The target was an RCK C-terminal domain-containing protein from Streptomyces.

Target sequence: MRIDVRVGAEADELRSLHQWLGADREIRRSSSLALQEQPPEPGHMGGLLDVIQLVTDNGWSAASFVVALAAWKRTRPQDPRIEIRRGDTVIVLTQGSDAEIERVIRALETSTEDEAPGT

Starting minibinder, 65 residues: GPRKLLKEIKEEDKGNTYIFRFYEDLVKATAYYKDGSRPRLLIFPSYEDMTDEEIVKYAIDHFEN

Every structure and every effect on binding described here was computed, not measured in an experiment.

The first design carried P45→L, and predicted binding was greatly reduced relative to the starting minibinder, its parent. In a binder loop, P45 had rested against target I91, R103 and V104, with a hydrogen bond from its backbone to R103. With leucine, the binder could not be placed reliably on the target. The larger side chain may not have fitted where the compact proline ring had sat.

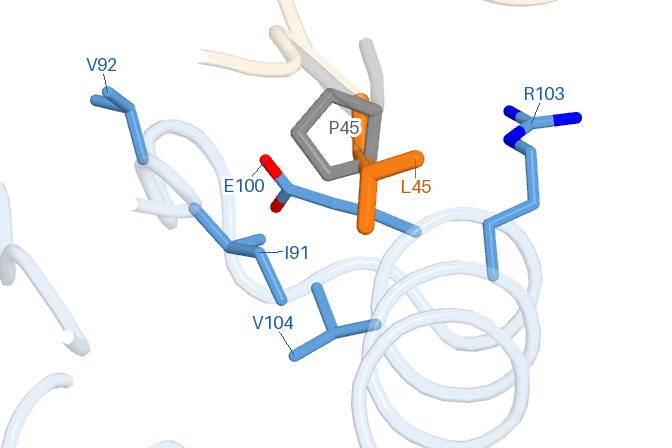
P45→L laid onto the parent's pose near target I91, R103 and V104, with the old side chain in gray, the new one in orange and target residues in blue. Throughout, dashed lines are the polar contacts of just the one model drawn; the text counts only contacts that most of the models share.

L41→M left predicted binding essentially unchanged, and leucine was retained. In strand 4 of the binder, either residue made backbone hydrogen bonds with target D88 and V90 and lay against target T89. Such main-chain pairing needs no particular side chain, which probably let one hydrophobic residue stand in for another of similar size.

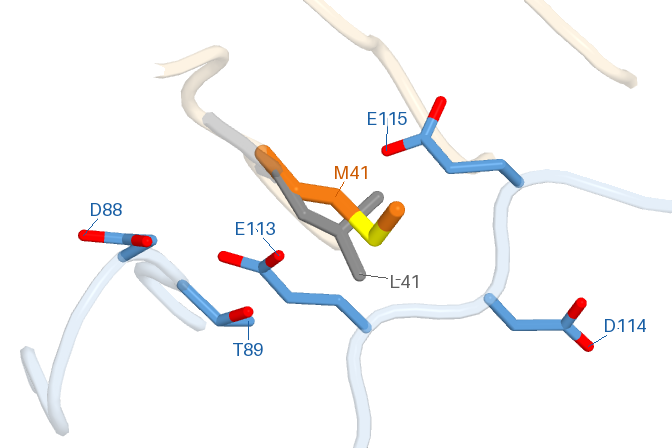
L41→M beside target D88 and T89.

With P45→I, the modelled interaction got weaker. No dependable binding arrangement emerged to replace the one in which proline met target I91, R103 and V104. Isoleucine, like leucine, is hydrophobic but bulkier than proline, so the two results together suggested limited room at this loop position.

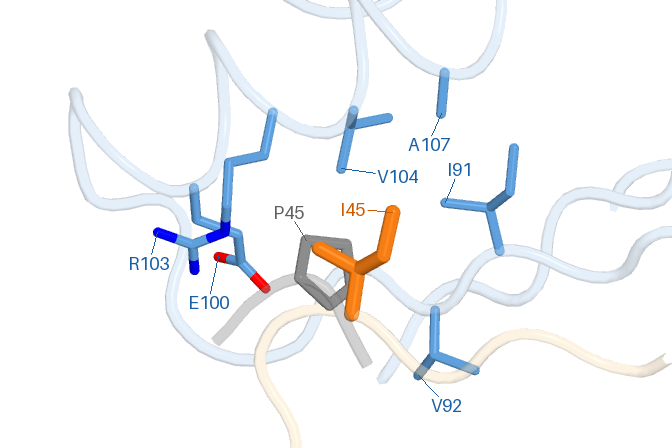
P45→I among target I91, E100, R103 and V104.

Predicted affinity was lower with P39→Y. The proline, in a binder loop, had only grazed target D88. Tyrosine reached target P117, but the neighbouring binder residue R40 lost both its packing and its salt bridge with D88. The new contact was apparently a poor trade for that charge pair.

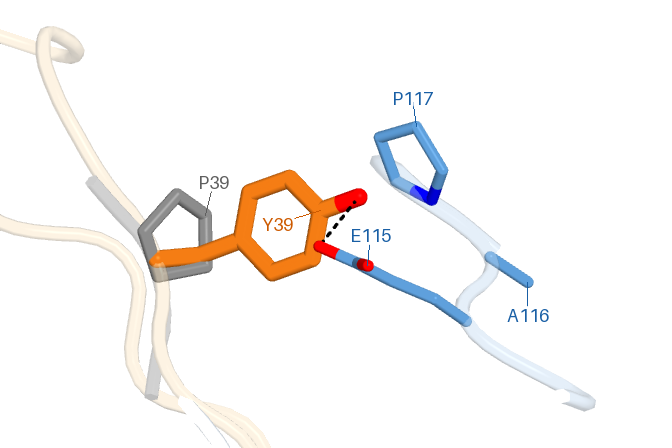
P39→Y with target E115, A116 and P117.

R38→P was predicted to destabilize the complex severely. The loop arginine had lain against target D88 and formed a salt bridge with it, whereas the proline design had no credible docked structure. Proline removes the positive charge and also restricts the backbone, and either effect could have contributed.

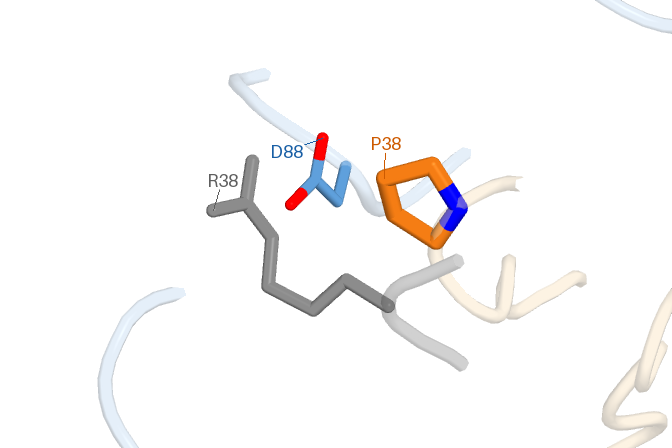
R38→P next to target D88.

D49→G made little difference to predicted affinity and was not kept. The loop aspartate had been in only marginal contact with target T94 and Q95. Glycine made no lasting contact, while the backbone of binder E48 gained a hydrogen bond to Q95. The aspartate side chain seemed to contribute little here.

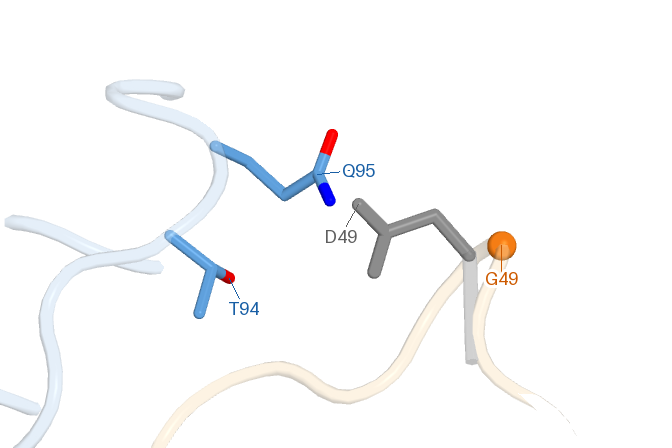
D49→G near target T94 and Q95.

The next design combined R40→H/H62→E, and the modelled interaction was about as strong as the parent's. In strand 4, H40 still touched target D88 but without the salt bridge, and it also met target H44 and M45. In helix 1, E62 gave up a hydrogen bond to target E83 and contact with target V90, placing its negative charge close to E83 instead. Elsewhere, binder Y33 gained contact with target H44, and binder F63 packed and made a backbone hydrogen bond with target M45. These gains may have offset the poorer electrostatics. Neither change was carried forward.

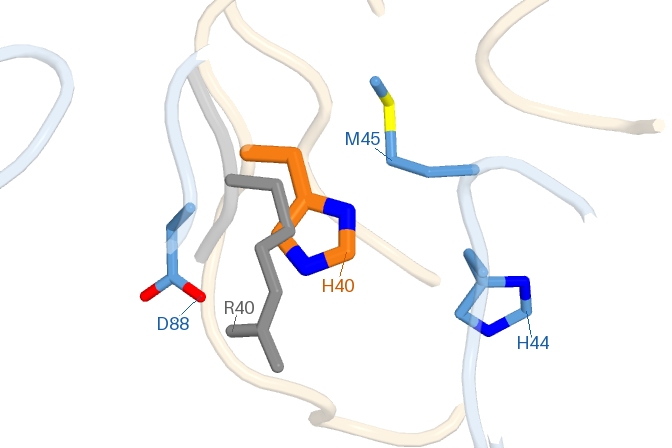
R40→H with target H44, M45 and D88.

After Y58→E, predicted affinity was much lower. From binder helix 1, tyrosine had leaned on target R81 and V92 and hydrogen-bonded to target E83. The glutamate design gave no trustworthy placement. Losing the aromatic surface and putting an acid where a donor had faced E83 were both plausible causes.

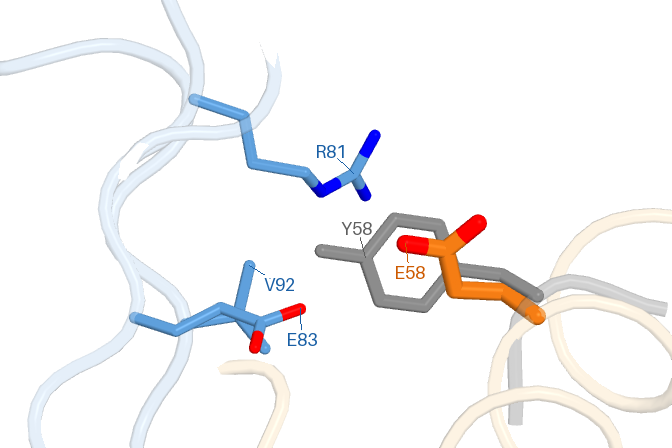
Y58→E beside target R81, E83 and V92.

With R40→N/L41→W, the modelled interaction got far weaker. In the parent, these strand 4 residues had supplied a salt bridge to target D88, backbone pairing with target D88 and V90, and contact with target T89. The new design's position on the target was too uncertain to assign contacts. The lost charge or the bulky tryptophan could have been responsible, and this design did not separate them.

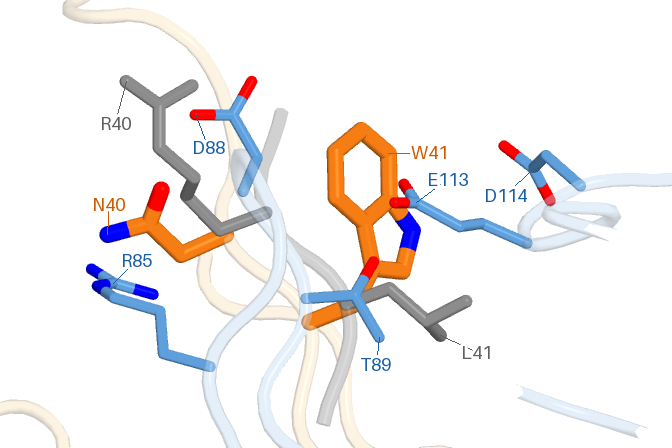
R40→N/L41→W near target R85, D88 and T89.

L41→N improved predicted binding. Asparagine preserved the backbone hydrogen bonds to target D88 and V90 and the packing against target T89, and it added a hydrogen bond to T89. Threonine carries a hydroxyl that an amide can engage but leucine and methionine cannot, which may explain the gain. This design became the parent.

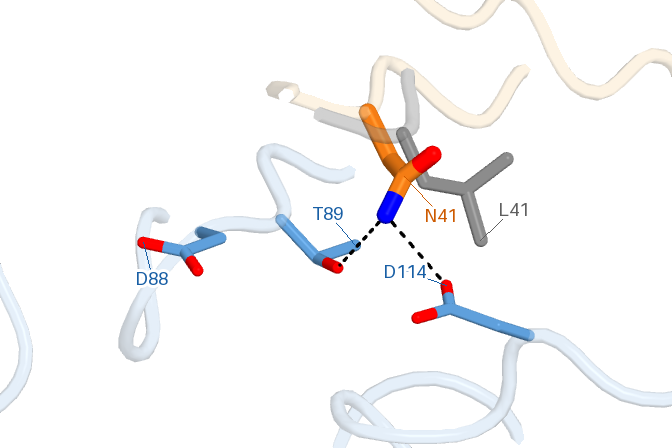
L41→N with target D88, T89 and D114.

On the new parent, R38→E/H62→F sharply reduced predicted binding. Binder E38 replaced a salt bridge to target D88 with two negative charges close together. Binder F62 lay against target E83 and V90 but could not supply histidine's hydrogen bond to E83. In addition, binder R40 lost its packing against D88, and N41 its hydrogen bond to target T89. The charge reversal was a likely contributor, although neither change was tested alone.

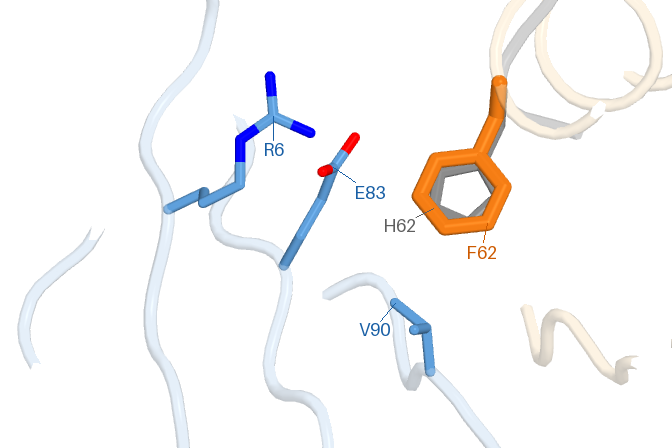
H62→F among target R6, E83 and V90.

Predicted affinity stayed about level with D49→N. In this parent the loop aspartate touched target Q95, and asparagine held that contact while adding a hydrogen bond. The extra bond brought no evident benefit, perhaps because such polar groups can also be satisfied by water. The parent kept D49.

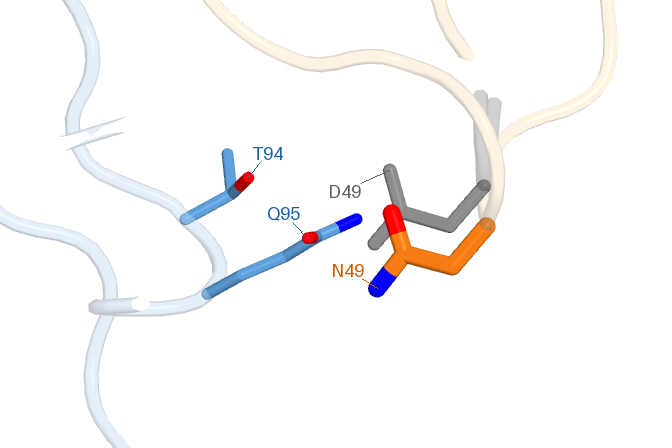
D49→N beside target T94 and Q95.

R38→M/D49→E was predicted to destabilize the complex greatly. Methionine only brushed target D88, where arginine had packed and formed a salt bridge, and binder E49 made only faint contact with target Q95. Since position 49 had tolerated glycine and asparagine, the loss of R38 seemed the likelier cause, though an effect of the glutamate could not be excluded.

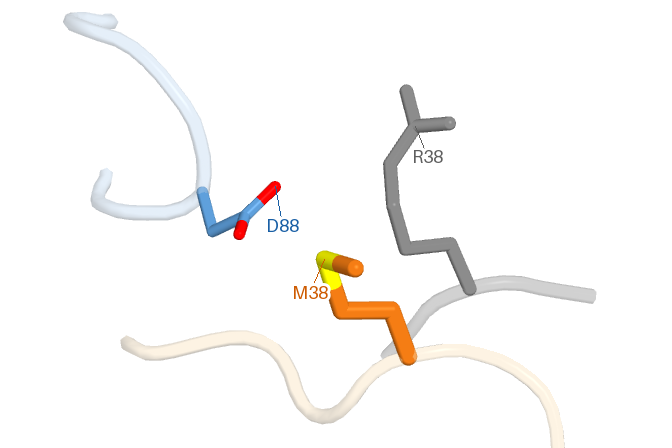
R38→M next to target D88.

K28→Y had no appreciable effect on predicted binding and was not adopted. The lysine, in binder strand 3, had made no persistent contact with the target. Tyrosine reached target A116 and P117, near the end of that chain, but touching this segment appeared to add little.

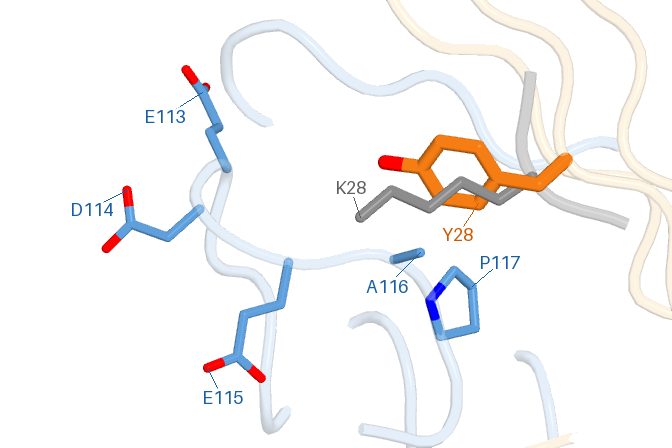
K28→Y alongside target residues E113 to P117.

With P45→A/E48→K, predicted affinity was higher. Binder A45 gave up proline's packing against target I91, R103 and V104, kept the backbone hydrogen bond to R103, and gained contact with target E100 and a backbone hydrogen bond with target V92. Unlike proline, alanine has a backbone NH to donate, so it may have extended the strand pairing. Leucine and isoleucine have that NH too, which suggested that small size also mattered. Binder residue 48 scarcely reached target Q95 either before or after, while binder S46 gained packing against Q95. The contacts pointed toward alanine, but its share was not isolated. Both changes entered the parent.

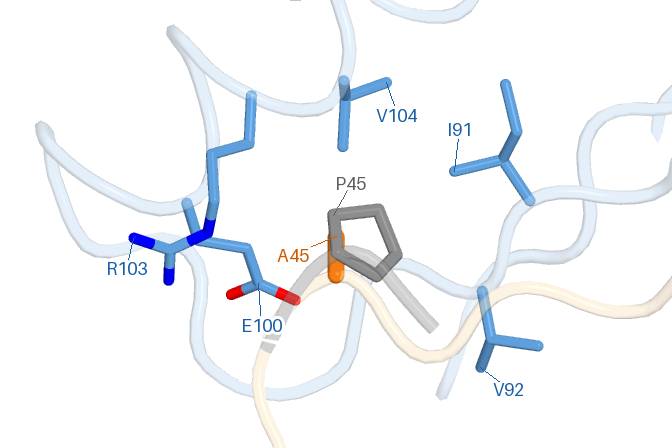
P45→A among target I91, V92, E100 and R103.

G1→S left the modelled interaction about the same, and glycine stayed. Neither residue at the binder's N-terminus had any regular contact with the target. Elsewhere, binder Y33 gained packing and a hydrogen bond with target H44, binder R40 gained a salt bridge with target E41, and binder S46 lost its packing against target Q95. These shifts had no obvious link to the change.

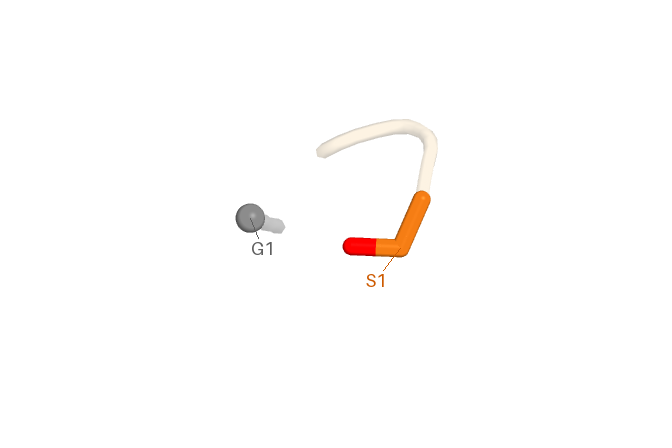
G1→S with the old binder laid onto the new pose and no target residue near enough to be drawn.

Predicted binding was greatly reduced by I43→N. In strand 4, isoleucine had nestled against target T89 and I91 while its backbone paired with target V90 and V92. Asparagine lost that packing and paired with target D88 and V90 instead, and the binder shifted. Binder R38 lost its hold on D88, binder D25 left target R103, and binder D49 came near the like charge of target E100. The hydrophobic side chain had probably helped keep the strands in register.

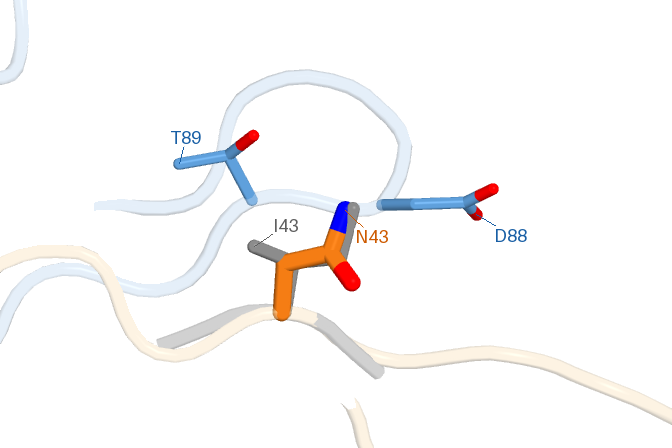
I43→N near target D88 and T89, with the old binder laid onto the new pose.

With N41→R, predicted binding was effectively unchanged, so asparagine remained. Both residues paired through the backbone with target D88 and V90 and touched target T89. The earlier hydrogen bond from N41 to T89 was absent from this parent's model, so it was not a constant feature. Arginine's equal showing suggested that this position could use other polar side chains as well.

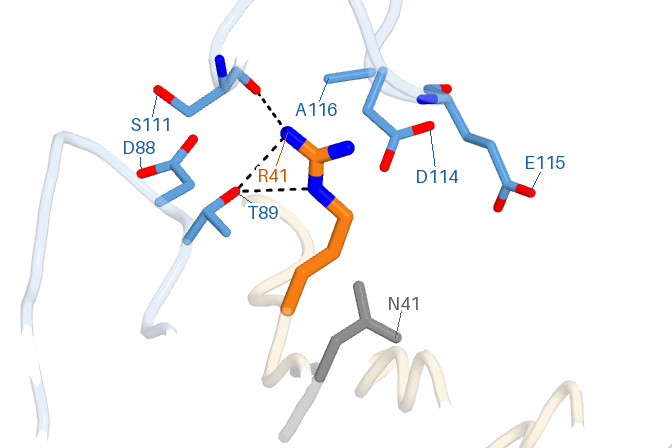
N41→R with target D88, T89 and D114.

H62→K was predicted to stabilize the complex. In this parent, the helix 1 histidine had contacted only target V90. Lysine instead lay along target E83 and formed a salt bridge with it, while binder L42 lost its contact with V90. A flexible, positively charged side chain suits an acidic partner, and the charge pair probably outweighed the lost packing. The change was kept.

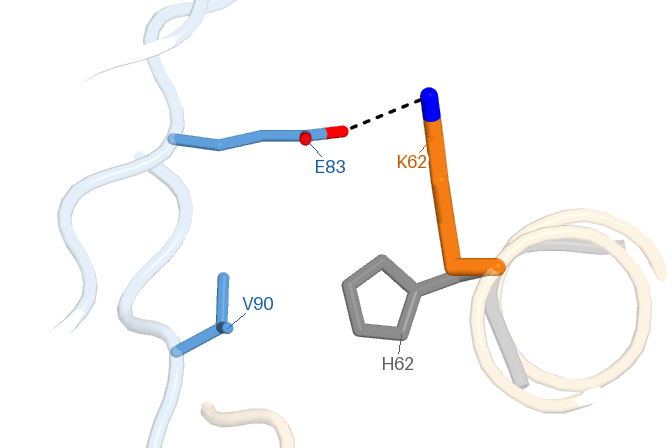
H62→K beside target E83 and V90.

That design was the best overall. It carried L41→N/P45→A/E48→K/H62→K, and its predicted affinity was much higher than that of the starting minibinder, with a confidently modelled interface.

Final sequence: GPRKLLKEIKEEDKGNTYIFRFYEDLVKATAYYKDGSRPRNLIFASYKDMTDEEIVKYAIDKFEN

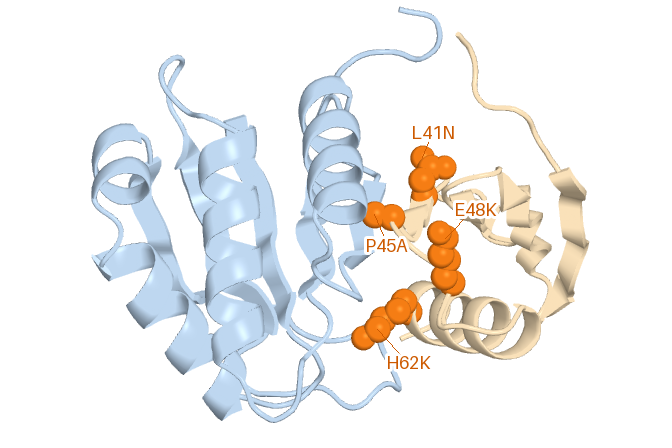
The whole final complex, with the target in pale blue, the binder in pale orange and the side chains that differ from the start as orange spheres.

Taken together, the predictions favored a binder strand that paired its backbone with target D88, V90 and V92, here through binder positions 41, 43 and 45. Position 41 did best with a polar side chain beside target T89, asparagine and arginine performing alike. Position 43 appeared to need hydrophobic packing against target T89 and I91. At position 45 the favored design had alanine, small and with a free backbone NH, although it was only tested together with K48. Binder L42 and F44 covered target V92, and binder S46 engaged target T94, Q95 and E100, but these positions were not varied.

Around that strand, the predictions favored positive charges facing the target's acids: binder R38 and R40 at D88, and binder K62 at E83. They also favored keeping binder Y58, whose aromatic side chain met target R81 and hydrogen-bonded to E83. Every design that replaced R38 had much lower predicted affinity, whereas replacing R40 was tolerated in one design that gained other contacts. The changes to avoid were removal of R38, a bulky aliphatic residue at 45, a polar one such as asparagine at 43, an acid at 58 and tyrosine at 39. Added contacts with the target's C-terminal segment, or an extra hydrogen bond from position 49 to target Q95, brought no predicted gain.